# Editing a minibinder against a bacterial HTH hxlR-type domain-containing protein

Target sequence: MADQYPSRSDCPINYALESFGDKWTLLIIRDLMFNAKQSFGELLTSPEKISTNILTDRLKSLEATGIISREVCADNRSKCVYSLTAKGRDLLPIMLEITQWSARHYKDVSTPAAFLKRLDEDKAGVIRQIKAMWDDQQKP

Starting minibinder sequence: SPLPIDLSKMSGNDLLLDEDFEYFMELVRGYPISEETREAVEDIEELMEKGKPDPAFTRLMMRLLLIEIAEAN

Folding the sequences together gives this model.
Amino acid sequence: MADQYPSRSDCPINYALESFGDKWTLLIIRDLMFNAKQSFGELLTSPEKISTNILTDRLKSLEATGIISREVCADNRSKCVYSLTAKGRDLLPIMLEITQWSARHYKDVSTPAAFLKRLDEDKAGVIRQIKAMWDDQQKP
Amino acid sequence: SPLPIDLSKMSGNDLLLDEDFEYFMELVRGYPISEETREAVEDIEELMEKGKPDPAFTRLMMRLLLIEIAEAN
């Protein structure tokens, strides 16, 4: 994002805005981070109904800024696997703070109440569990 | 005997959320669970019955609960 567009300032909030401040990029990150999505086809199934053109563009930007990686399946070269890099995974606490902020200010969030309760009571524990789940997914 | 818990059988396709939920419930019914876990399962059931759960957080919660059940058994 910052490398693909002229930087407007060196403010760290502006860097974040240039990286994922549009209507779609955080939803893609959500799906990779929380929904175990990996393929272009899976990412297209989002409830917000992202178009193929927008998804293509945002995935290219995310790859260029190092937030995601793309791998081509050895047994199906037309199939790409997208996953968060270490830089992308560093967004986990931020995504959880956004979730909590939204739950405080929008009464009708569709997030399970039990998950929000866990965030309120032990966010560090939730973060550890999610990170442990990522580590298990990378084992053969 | 209860089915083994295998998280790789949970999909990432939002069109298959109902199937993932059915698999989740089949596993949960096969294991003893804590009151906290039962409460969380009921929250998910309510969301699925009332219409439009957030697929990402619903799947995440299901996966976290299955990990906890597997670790307790």

All structures and binding outcomes here come from computation, not from measurement.

## 1. P53L+R59F

If P53L+R59F is made, binding is predicted to suffer. In the binder's third helix, Arg59 hydrogen-bonds to target Asn35, whereas Phe59 can only rest against it. Loop position 53 grazes target Ser110 as either proline or leucine. The clearer change is at 59, but the effects cannot be separated. The starting design remains the template, the best design so far and the base for the next candidate.

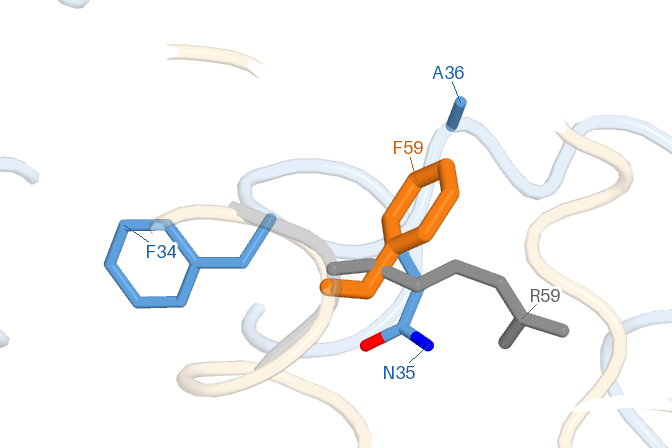
R59F beside target Phe34, Asn35 and Ala36, with the old side chain gray, the new one orange and target residues blue. These views use one predicted model apiece and draw its polar contacts as dashes; some don't hold up in repeat predictions, and the text doesn't count them.

## 2. P55Y+R59Y+E68Y

Per the model, P55Y+R59Y+E68Y probably lowers affinity sharply. Along helix 3, Tyr55 gives up proline's contact with target Pro47, and Tyr59 lies against target Asn35 and Ala36 without arginine's hydrogen bond. Tyr68 finds no lasting partner, where Glu68 makes a salt bridge to target Arg118 and a hydrogen bond to target Gln129. The added bulk apparently cannot replace these interactions, and the template stays.

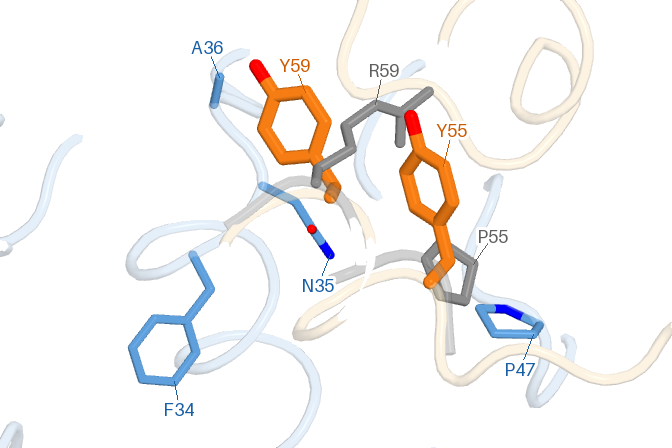
P55Y and R59Y near target Asn35, Ala36 and Pro47.

## 3. F57H

F57H brings a predicted gain in affinity. In helix 3, His57 keeps phenylalanine's contacts with target Phe34, Thr99, Thr111 and Phe115, and adds a hydrogen bond to Thr99. A ring with polar nitrogens plausibly suits a site lined with both aromatic and hydroxyl groups. Elsewhere, binder Ile44 meets target Pro112, binder Leu64 meets target Ile130, and binder Asp54 hydrogen-bonds to target Thr111. As the only edit, F57H earns the credit and enters the template.

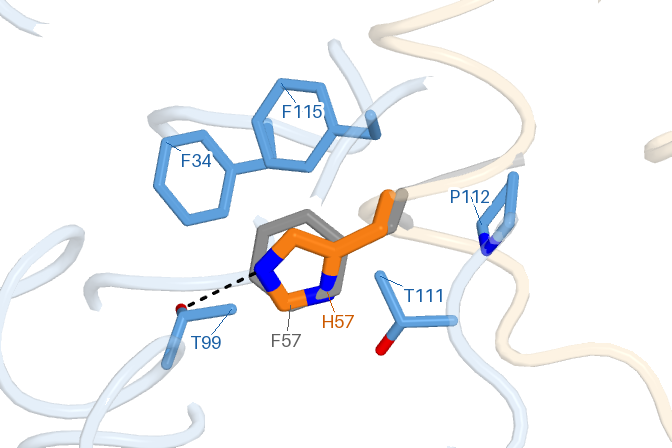
F57H among target Phe34, Thr99, Thr111 and Phe115.

## 4. D54L+H57Q+E68G

The D54L+H57Q+E68G candidate's predicted affinity falls steeply. No reliable bound structure emerges, so its contacts are unknown. The edits remove the loop aspartate that engages target Ser110 and Thr111, the ring beside target Thr99, and the acid paired with target Arg118. Glycine may also loosen helix 3. Any of these could contribute, and none is kept.

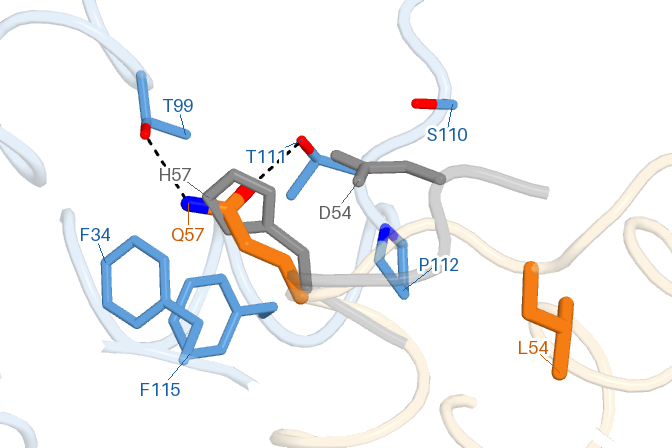
H57Q and D54L with target Phe34, Thr99, Ser110, Thr111 and Phe115.

## 5. R59H+M61L

Following R59H+M61L, modelled binding is reduced. His59 only brushes target Phe34 and Asn35, without arginine's hydrogen bond. Further along helix 3, Leu61 keeps methionine's contacts with target Phe115 and Arg118 but exchanges Ala114 for Pro112. Binder Asp14 also lets go of target Thr45, and binder Ile44 of target Pro112, so the cost may be spread across the interface. The template is unchanged.

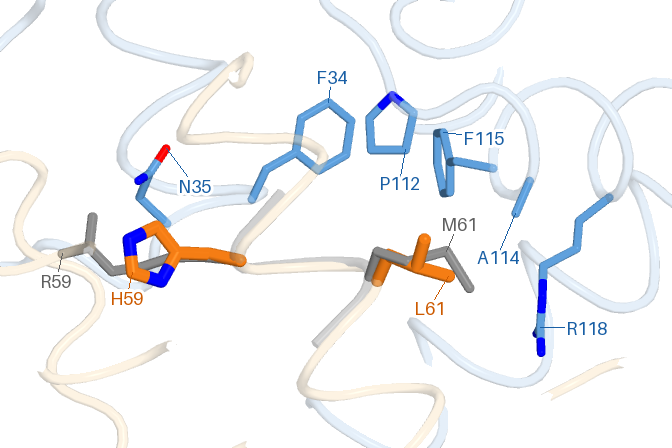
M61L and R59H with target Asn35, Pro112, Ala114, Phe115 and Arg118.

## 6. D54Q+E68S

Set against the template, D54Q+E68S is predicted to be a much weaker binder. Gln54 still touches target Ser110, but the hydrogen bonds from this position to target Ser110 and Thr111 disappear. Ser68, short and neutral, loses the salt bridge to target Arg118 and scarcely reaches Gln129. Both edits are dropped, and the result suggests that at least one of these acidic residues is an important anchor.

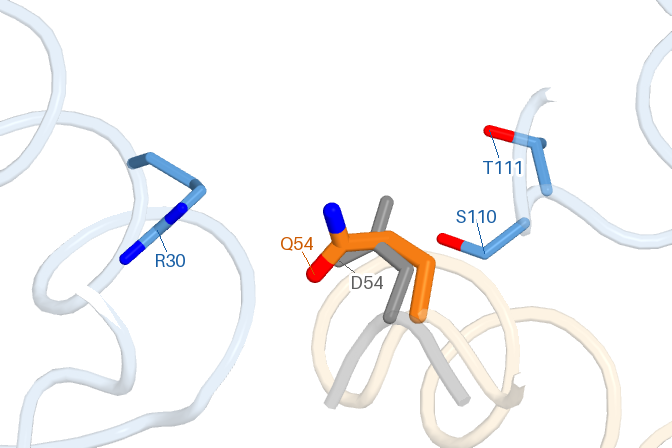
D54Q near target Arg30, Ser110 and Thr111.

## 7. D54H+L60E

If D54H+L60E is introduced, binding is expected to be severely compromised. The candidate cannot be placed on the target with any certainty and is set aside. In the template, Leu60 of helix 3 nestles against target Phe34, Phe115 and Ile130, nonpolar surroundings where a glutamate would probably be costly to bury. Replacing Asp54, with its hydrogen bonds to target Ser110 and Thr111, may add to the loss.

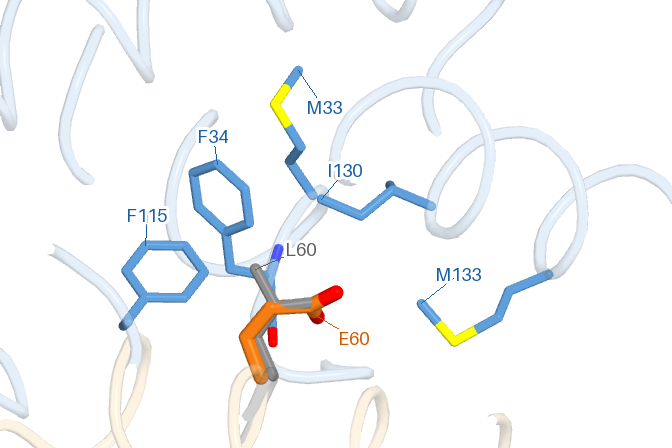
L60E with target Phe34, Phe115, Ile130 and Met133.

## 8. L47K+R63M+L65I

According to the model, L47K+R63M+L65I probably lowers affinity. In helix 2, Leu47 sits against target Ser110 and Pro112, while Lys47 only skims that loop, perhaps because its charged tip prefers water. Met63 preserves arginine's contact with target Met133, and Ile65 loses only a marginal touch on target Arg118. Binder Asp43 gains contacts with target Pro112 and Ala113, but binder Ala56 and Arg59 lose theirs with target Asn35. The template stands.

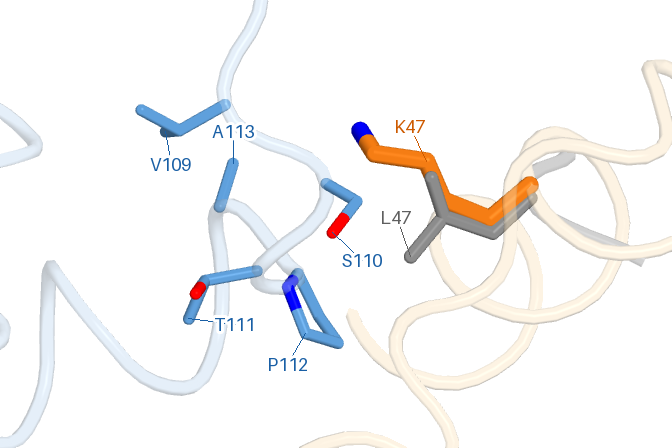
L47K alongside target Val109, Ser110, Thr111 and Pro112.

## 9. K52N+M61F

K52N+M61F yields a predicted affinity gain. Loop residue Lys52 hardly meets target Ser110, whereas Asn52 hydrogen-bonds to it through the binder's backbone. Phe61 retains methionine's contacts with target Ala114, Phe115 and Arg118 and also reaches Pro112. A broad, rigid ring may cover this patch more fully, though neither edit is tested alone. Both join His57 in the template.

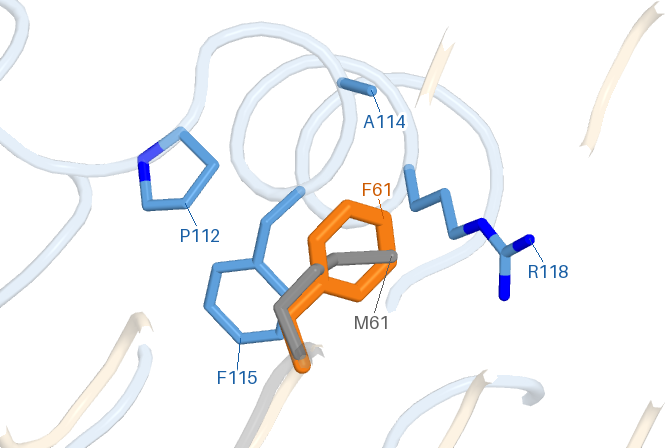
M61F beside target Pro112, Ala114, Phe115 and Arg118.

## 10. V41I+F61Q

The V41I+F61Q candidate's computed affinity decreases greatly. Position 41, in helix 2, has no persistent target contact with either side chain. Gln61 still meets target Pro112 and Phe115 but loses Ala114 and Arg118. A polar amide covering less of the patch is the likelier cause, although an effect of Ile41 within the binder cannot be excluded. Neither edit is retained.

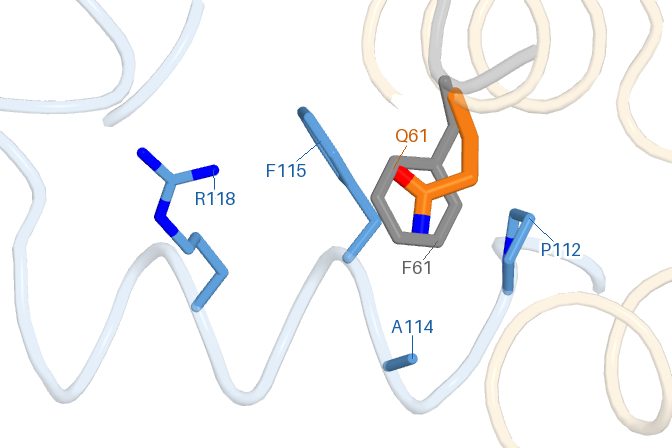
F61Q with target Pro112, Ala114, Phe115 and Arg118.

## 11. D43E+F61E

After D43E+F61E, predicted binding is reduced. Glu61 keeps the ring's partners and adds a salt bridge to target Arg118. In helix 2, Glu43 keeps aspartate's hydrogen bond to the backbone of target Ala114, bonds to that of Ala113 as well, and leans on Pro112.

These gains do not explain the outcome. Stripping water from a charge at 61 may cost more than the bridge returns, and binder Ile44, Leu47 and Asp54 lose contacts along the target's Ser110 to Pro112 loop. The template keeps Asp43 and Phe61.

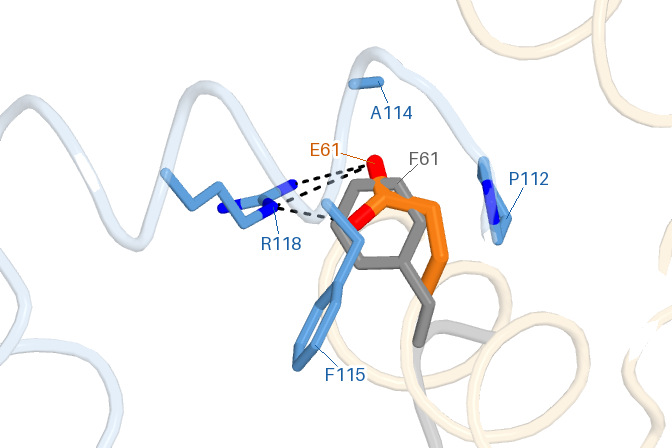
F61E near target Pro112, Ala114, Phe115 and Arg118.

## 12. L17F+R59K

Compared with the template, L17F+R59K is modelled as a stronger binder. Position 17, in helix 1, has no stable target contact before or after, and Lys59 only grazes target Asn35, so arginine's hydrogen bond appears dispensable. Binder Asp43 and Thr58 settle against target Ala114 and Pro112, respectively, while binder Ala56 leaves target Asn35. The edited residues' own contacts do not account for the gain. Both edits are carried forward.

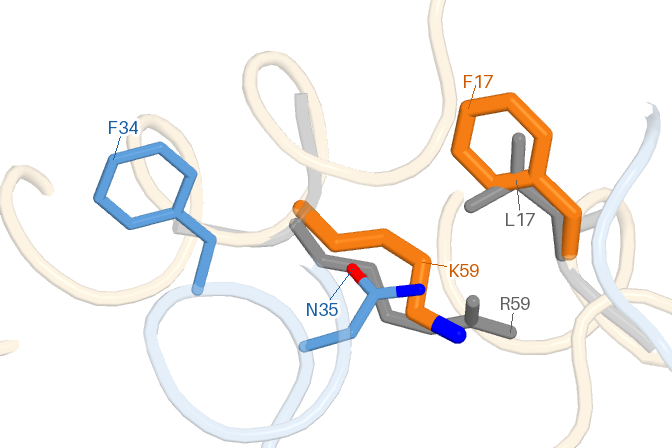
R59K and L17F with target Phe34 and Asn35.

## 13. L47Y+T58W+R63T

If L47Y+T58W+R63T is made, binding is predicted to weaken greatly. Tyr47 trades leucine's fit along target Ser110, Thr111 and Pro112 for a faint touch on Ser110. Thr63 still meets target Met133 but loses arginine's contacts with target Asn35 and the Phe34 backbone. Trp58 stays on target Pro112 and adds a hydrogen bond to the Ser110 backbone. However, binder Asp43 and Ile44 lose their contacts, suggesting that the larger rings displace helix 2. The candidate is discarded.

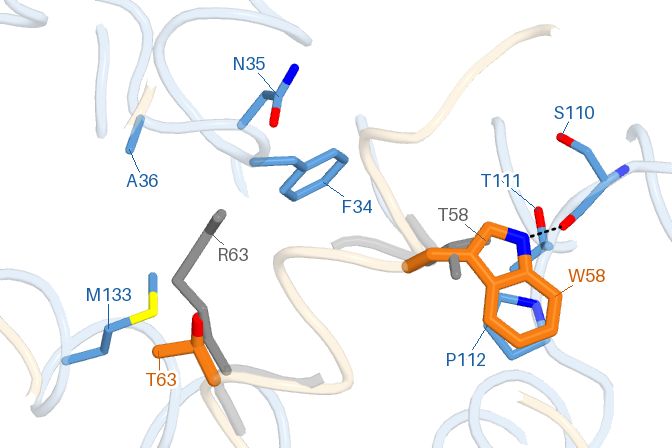
R63T and T58W with target Phe34, Asn35, Ser110, Pro112 and Met133.

## 14. P55M+L64I+A70E

The model indicates that P55M+L64I+A70E probably boosts affinity. In helix 3, Met55 keeps proline's contact with target Pro47, and Ile64 stays against target Gln129 while shifting from Ile130 to Met133. Position 70 makes no sustained target contact either way. Elsewhere, binder Glu36 gains a salt bridge to target Arg118 and the backbone of binder Ala56 bonds to target Asn35, which loses its bond to binder Asp14. A subtle reseating may explain the gain, but no single edit can be credited. All three enter the template.

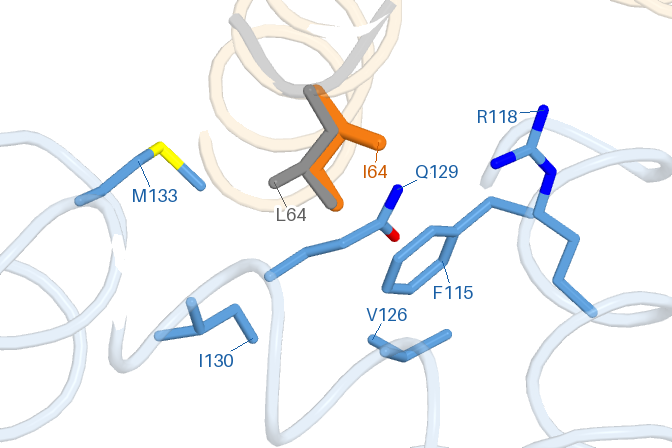
L64I among target Val126, Gln129, Ile130 and Met133.

## 15. D43Y+I64E

D43Y+I64E gives a large predicted loss of affinity. There is no trustworthy bound arrangement to inspect, so only the old contacts offer clues. Tyr43 replaces a small acid bonded to the backbone of target Ala114, and Glu64 puts a charge where isoleucine lies against target Gln129 and Met133. Either could disrupt the fit, and the template is retained.

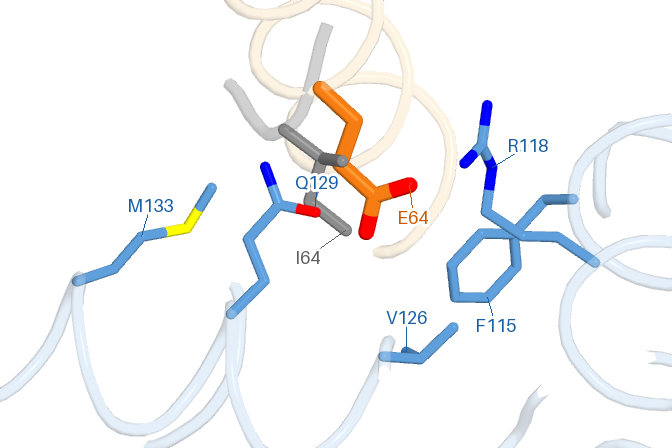
I64E with target Arg118, Val126, Gln129 and Met133.

## 16. L60M+E68A

The L60M+E68A candidate's predicted affinity decreases. Met60 remains against target Phe34 and Ile130 but exchanges Phe115 for Met133. Ala68 cannot supply glutamate's bonds to target Arg118 and Gln129. New hydrogen bonds from binder Asp14 and Lys59 to target Asn35 apparently do not compensate, and neither edit is kept.

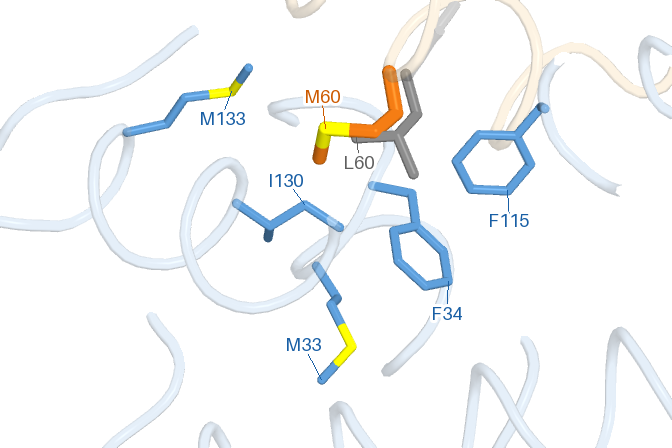
L60M beside target Phe34, Phe115, Ile130 and Met133.

## The final design and what the target wants

Candidate 14 is the best overall, and is predicted to bind far more strongly than the starting design, with a confidently modelled interface. It carries L17F+K52N+P55M+F57H+R59K+M61F+L64I+A70E.

Final sequence: SPLPIDLSKMSGNDLLFDEDFEYFMELVRGYPISEETREAVEDIEELMEKGNPDMAHTKLFMRILLIEIEEAN

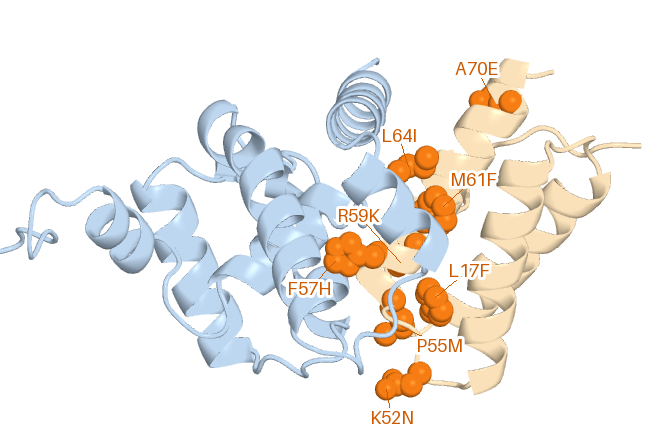
The final complex, with the target pale blue, the binder pale orange and side chains that differ from the start as orange spheres.

The predictions favor a largely nonpolar face on binder helix 3: Leu60 against target Phe34, Phe115 and Ile130, Phe61 across target Pro112, Ala114, Phe115 and Arg118, and Ile64 and Ile67 against target Met133. At binder position 57, they favor histidine, a ring that can also hydrogen-bond to target Thr99. This is the only preference isolated by a single edit.

Around that core, they favor keeping binder Asp54 at target Ser110 and Thr111, binder Glu68 at target Arg118 and Gln129, and binder Asp43 at the target's Ala114 backbone. Binder Leu47 and Asn52 help hold the target's Ser110 loop. At binder position 59, lysine or arginine appears preferable to a ring.

The predictions argue against glutamate at binder positions 60, 61 or 64, glutamine at 61, and bulky rings at 47 and 58 together. Every candidate that replaces Asp54 or Glu68 also fares worse, though always alongside other edits. Overall, they favor preserving the nonpolar core and its acidic anchors over adding contacts at their expense.